Scientist: The target is a phosphopantetheine attachment site from Alteromonadales: MNLEIQLKTILKNVLNQNTNHFTLQSPLLGEYAELDSMGIMSLLMQIESDLKIDINAINLTAETFETFGSLLQNIQFSLSHIDSAA

The starting design is an 81-residue minibinder: SRILRIAKKVMKIRLEPFEERGDPEEIEELRQEFYRAMLRAAEEFLEEEEEELSEEEIEEILEEFEELFREFVEALERIAQ

This is the structural model for those sequences.
């Protein structure tokens, strides 16, 4: 599956707006009122459910959520290490 | 619980920008939004997992949600002075 497209779709649902134009530098945290405590929780739950990722394996800090790129890259990094362990 | 583990990560993410100091109004808004998020998380936990767990297990997890919110409030009090 294409992870970038899947993540954009998840973000579209959480932010309630089109995310097709997002780039690696598109800001997230602090840019959208929808990314409050409930929004971040919903985002993480959908990432775990839809992408089949153990959220505990991802290094999740405020820096991770600064941009679409930082979030995508952290997810990609975690998937690469999980696959190696298997 | 999966939902509880996610709630703990949300706490860390939301507190990190306020480690130095925060505007009292922003801190109060953060406290209220986190409280609402914890209530929602507890509701989803009950809807998804209640049938699979004993009453004792459910009570333990709900107590952990309360502990998490208490820890969050204590962290905010340190920031607010």
């Amino acid at each position: 599956m294409n992870l970038e497209i899947q993540l954009k779709t998840i973000l579209k649902n959480v932010l309630n707006q089109n995310t097709n134009h997002f780039t690696l530098q598109s800001p997230l945290l602090g840019e959208y009122a929808e990314l409050d405590s409930m929004g971040i929780m919903s985002l993480l739950m959908q990432i775990e459910s839809d992408l089949k990722i153990d959220i505990n394996a991802i290094n999740l800090t405020a820096e991770t959520f600064e941009t679409f790129g930082s979030l995508l890259q952290n997810i990609q990094f975690s998937l690469s290490h999980i696959d190696s362990a298997a | 619980s999966r939902i509880l583990r996610i709630a703990k990560k949300v706490m860390k993410i939301r507190l990190e920008p306020f480690e130095e100091r925060g505007d009292p109004e922003e801190i109060e808004e953060l406290r209220q939004e986190f409280y609402r998020a914890m209530l929602r998380a507890a509701e989803e936990f009950l809807e998804e997992e209640e049938e699979e767990l004993s009453e004792e297990e459910i009570e333990e997890i709900l107590e952990e949600f309360e502990e998490l919110f208490r820890e969050f409030v204590e962290a905010l009090e340190r920031i607010a002075q």

Where do they meet?

Colleague: The binder's first helix lies along a hydrophobic patch of the target, formed by I40, M41, L44, M45, I55, L60 and F65. Its second helix reaches target D36, S37, M38 and M41. All structures here are computed, and each change in binding reflects how a structure prediction model rates the variant's interface, with nothing measured.

Scientist: The first trial is V10F, in the first helix. How does it fare?

Colleague: It is a much poorer predicted binder, with no reliable pose. Binder V10 nestles against target S37, I40 and M41, and a phenyl ring is probably too large for that space.

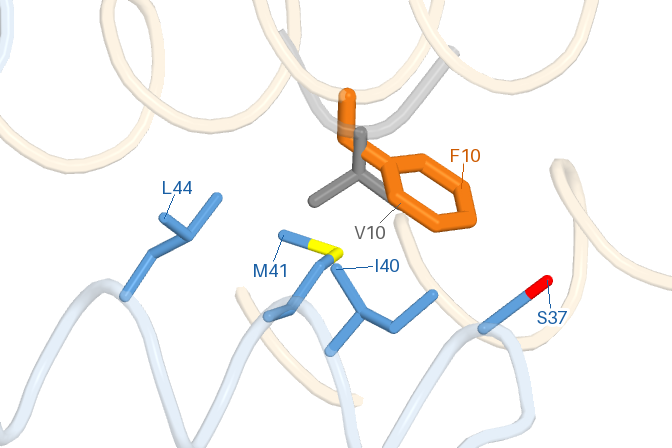
V10F near target S37, I40, M41 and L44, with the old side chain gray, the new one orange and target residues blue. Only one of the repeated predictions is pictured each time, with dashes for its possible hydrogen bonds; the text counts only contacts that most of the models share.

Scientist: What about I6K+K9W, on the same helix?

Colleague: That too is a far poorer predicted binder, and the model cannot place it confidently. Binder I6 rests on target M41, L44 and M45, and K9 on I55, N56 and L60. A charge on the hydrophobic patch or a bulky indole could each be responsible.

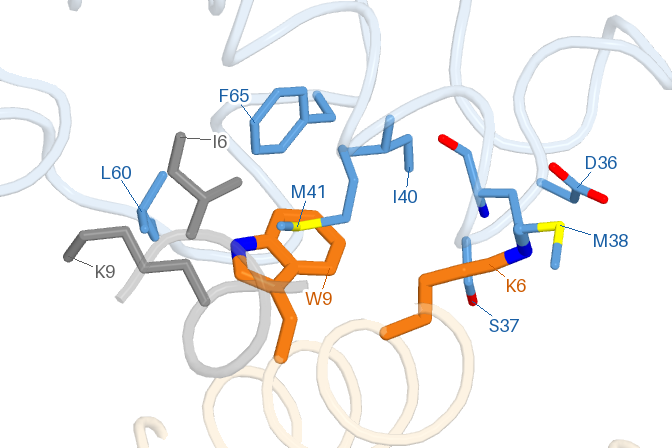
I6K+K9W with target residues including I40, M41, L60 and F65.

Scientist: And I3L+R14N?

Colleague: Again a much poorer predicted binder, without a dependable pose. Binder I3 only grazes target M45, whereas R14 lies against D36, S37 and I40 and hydrogen-bonds to S37. Asparagine's shorter reach is the likelier cause, though neither substitution is tried alone.

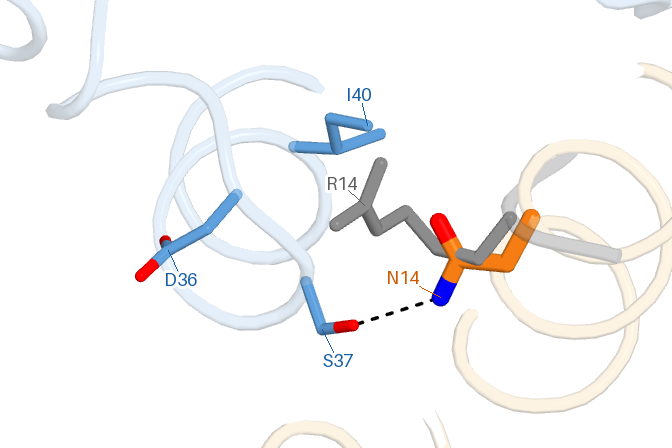
R14N beside target D36, S37 and I40.

Scientist: What does K9Y+R14Y do?

Colleague: It gives a far poorer predicted binder whose placement is uncertain. Both original side chains are long and flexible, and rigid rings may not follow the target's surface as they do. The starting design remains the incumbent.

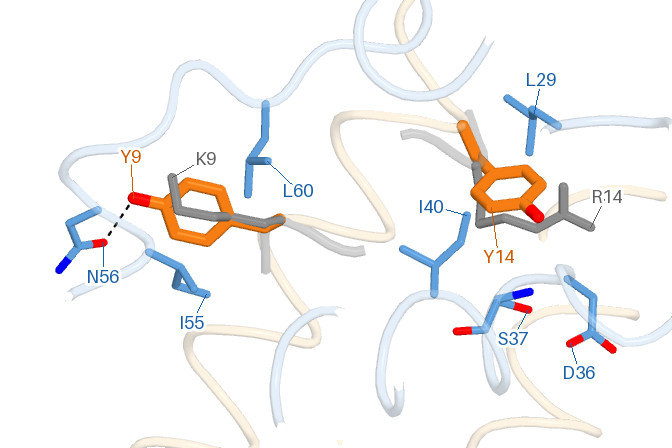
K9Y+R14Y with target residues including D36, S37, I40, I55 and N56.

Scientist: Next is E20R+E33D, one substitution in each helix.

Colleague: This is a better predicted binder and becomes the incumbent. Binder D33 keeps the glutamate's hydrogen bonds to target S37 and stops pressing against D36, although the two negative charges remain close. Position 20 has no stable contact before or after. Binder R5 gains target N56, while I13 loses L60. The shorter acid may fit more comfortably, but the credit belongs to the pair.

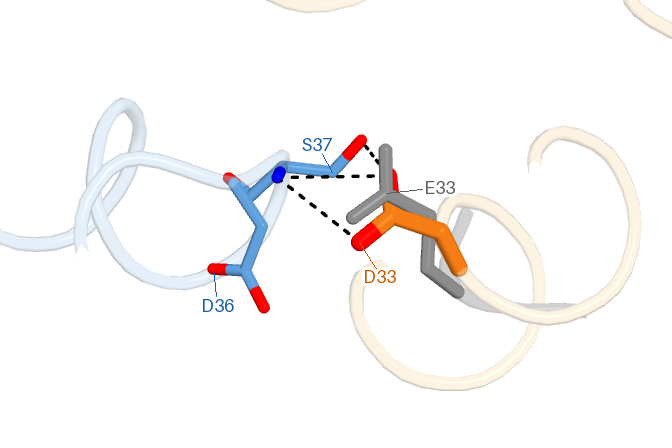
E33D beside target D36 and S37.

Scientist: From there, E16I+D33Y?

Colleague: A much poorer predicted binder results, with no trustworthy pose. Binder E16 hydrogen-bonds to the backbone of target A62, which an isoleucine side chain cannot do. Tyrosine also puts a large ring where D33 bonds to target S37. Either change could matter.

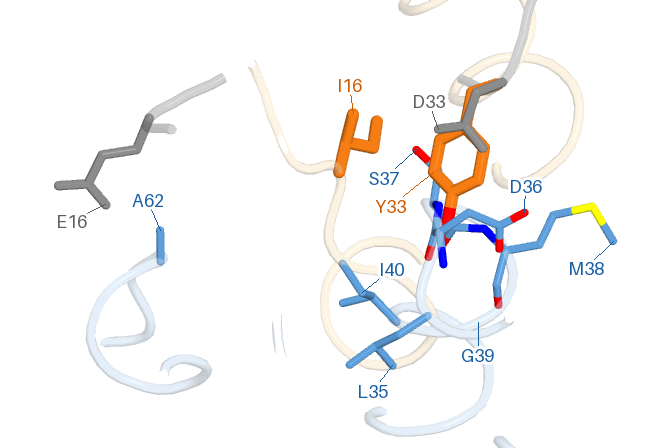
E16I+D33Y, laid onto the earlier design's pose, with target residues including D36, S37 and A62.

Scientist: How does V10S+R14S compare?

Colleague: It is a poorer predicted binder than the incumbent. Both serines hydrogen-bond to target S37, and binder S10 still touches I40 and M41. But position 14 loses its packing against target D36 and I40. Binder I13 regains target L60, yet the small polar side chains apparently cannot replace the lost surface.

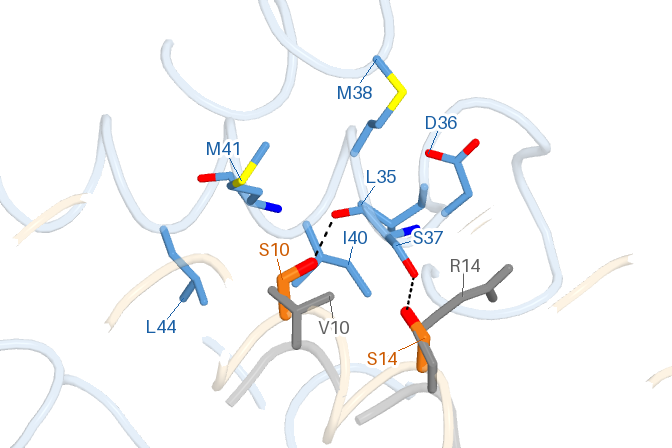
V10S+R14S with target residues including D36, S37, I40 and M41.

Scientist: What happens with P17Q alone?

Colleague: It makes a better predicted binder, so it is carried forward. The proline touches target A62, whereas the glutamine reaches L29. Binder R20 also now forms a salt bridge with target E66. Removing proline may let this stretch of helix settle into a shape that brings the charges together.

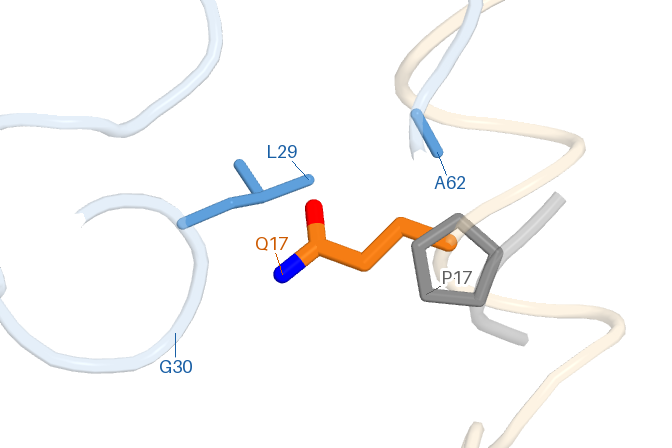
P17Q near target L29, G30 and A62.

Scientist: Then R5W+E44Q?

Colleague: Predicted binding is about the same, and the incumbent stays. Binder W5 leans on target N56 as the arginine does. In the second helix, binder Q44 sits against target M45, which the glutamate only brushes, but that brings no evident net gain.

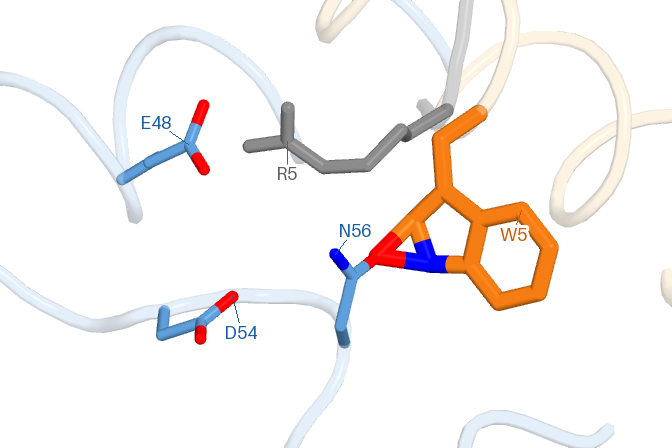
R5W near target E48, D54 and N56.

Scientist: What of E16R+D33Y?

Colleague: The pair is a far poorer predicted binder. Binder R16 gives up the glutamate's contact with target T61 and its hydrogen bond to the A62 backbone. Y33 spreads over target S37, M38 and M41 but loses the hydrogen bonds to S37. Binder R14 also lifts off target D36 and I40, and binder A37 off S37. The added ring contact seems a poor trade, though both D33Y trials also alter position 16.

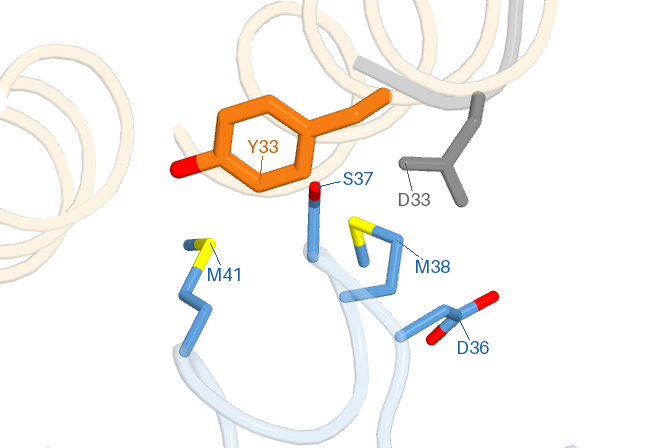
D33Y beside target D36, S37, M38 and M41.

Scientist: And Q17L+R20F?

Colleague: Those yield a poorer predicted binder. Binder L17 still meets target L29, but F20 finds no lasting partner, so the salt bridge to E66 disappears. Binder R14 again loses its packing on target D36 and I40. This acidic edge probably suits a positive charge more than a hydrophobic ring.

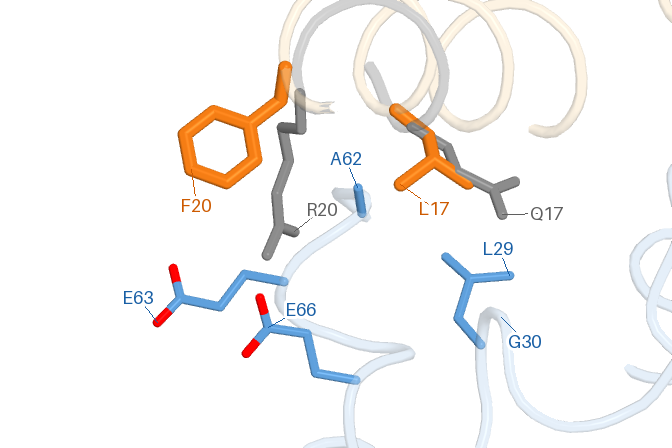
Q17L+R20F with target residues including L29, E63 and E66.

Scientist: How about R20H+F34L?

Colleague: It is also a poorer predicted binder. Histidine is shorter than arginine and mostly uncharged, and it loses target E66. Binder position 34 only skims target S37 either way. The missing salt bridge is a plausible cause, but F34L could contribute.

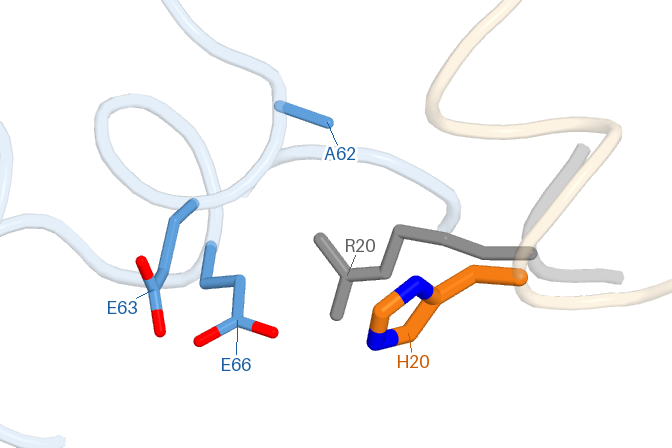
R20H near target A62, E63 and E66.

Scientist: What does R5E+R20K give?

Colleague: An equally good predicted binder, roughly, so it is not adopted. Binder K20 preserves the salt bridge with target E66, which supports the idea that charge matters there. Binder E5 still contacts target N56 despite the reversed charge.

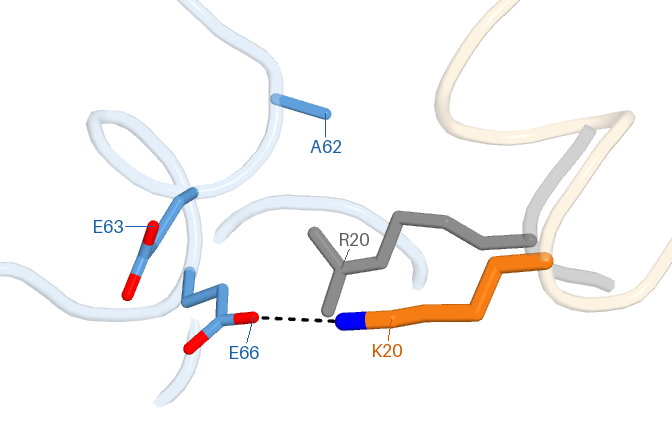
R20K near target A62, E63 and E66.

Scientist: And I6F+R20K?

Colleague: Predicted binding is essentially unchanged, as is the incumbent. Lysine again pairs with target E66. Binder F6 keeps target L44 and M45, leaves M41, and reaches E48 and I55. Position 6 appears to have room for a ring that position 10 lacks.

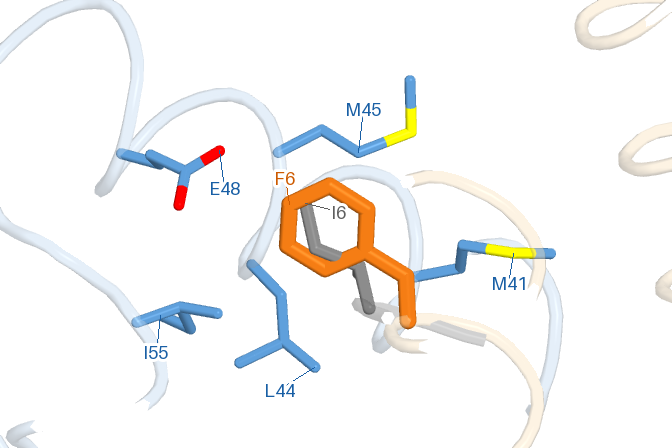
I6F among target M41, L44, M45, E48 and I55.

Scientist: What comes of R5G+E19D?

Colleague: A better predicted binder, and the new incumbent. Binder G5 hardly touches target N56, but the backbone at binder R2 and I6 now hydrogen-bonds to that residue. I6 loses target M41 and M45. Glycine usually destabilizes a helix, but here it may clear space for N56 to approach the main chain. Binder position 19 makes no regular contact in either form, although an indirect effect cannot be excluded.

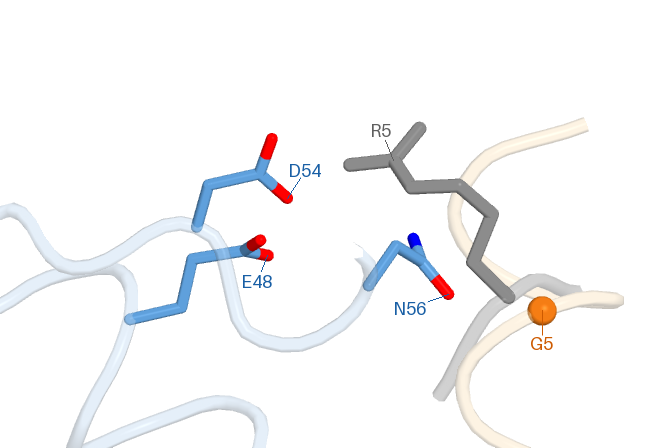
R5G near target E48, D54 and N56.

Scientist: How does D33N+F34L do?

Colleague: It is a much poorer predicted binder, which the contacts do not explain. Binder N33 removes the like-charge pairing with target D36, hydrogen-bonds to it and keeps the bonds to S37. Binder I13 gains target A62, and L34 stays marginal. F34L loses in both trials that include it, so the phenylalanine may support the binder's own fold, but it is never changed alone.

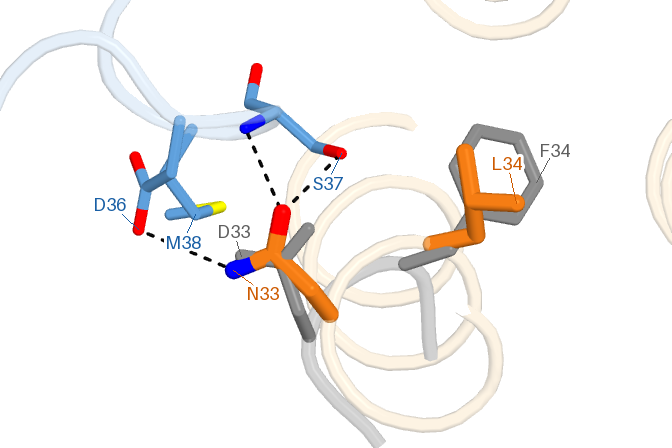
D33N+F34L beside target D36, S37 and M38.

Scientist: Which design is best overall?

Colleague: The one carrying R5G+P17Q+E19D+E20R+E33D. It is a far better predicted binder than the start, with a confidently modelled interface. Its sequence is: SRILGIAKKVMKIRLEQFDRRGDPEEIEELRQDFYRAMLRAAEEFLEEEEEELSEEEIEEILEEFEELFREFVEALERIAQ

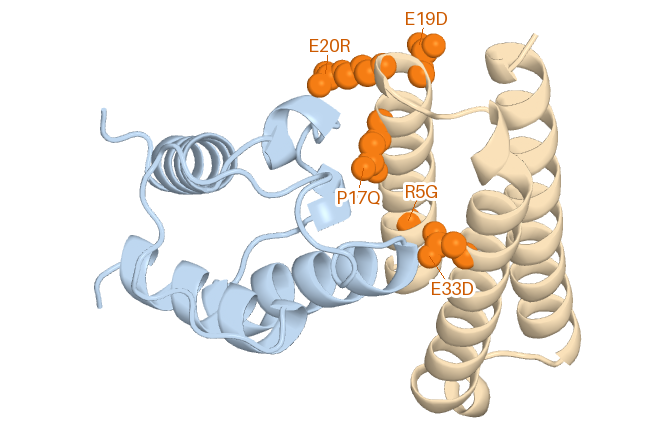
The final complex, with the target pale blue, the binder pale orange and side chains that differ from the start as orange spheres.

Scientist: So what does this target want from a binder?

Colleague: The predictions favor a helix with hydrophobic side chains fitted to the central patch. Binder V10 stays compact against target I40 and M41, and I13 covers I40, T61 and F65. Position 6 takes isoleucine or phenylalanine against target L44 and I55. Long, flexible K9 and R14 flank them, reaching target I55 and N56 on one side and D36, S37 and I40 on the other. From the second helix, binder A37 and R40 meet target M38, A41 meets M41, and E44 meets M45.

Around that core, the predictions favor well-placed polar partners. Binder R2 pairs with target E48, and arginine or lysine at 20 with E66. Binder E16 bonds to the target's A62 backbone, and D33 to S37. Glutamine is preferred to proline at binder position 17, and glycine at 5 accompanies backbone bonds to target N56.

They disfavor phenylalanine at binder position 10. With less certainty, since these changes come in pairs, they also disfavor lysine at 6, rings at 9, 14 or 33, a short side chain at 14, losing the positive charge at 20, and replacing E16, D33 or F34.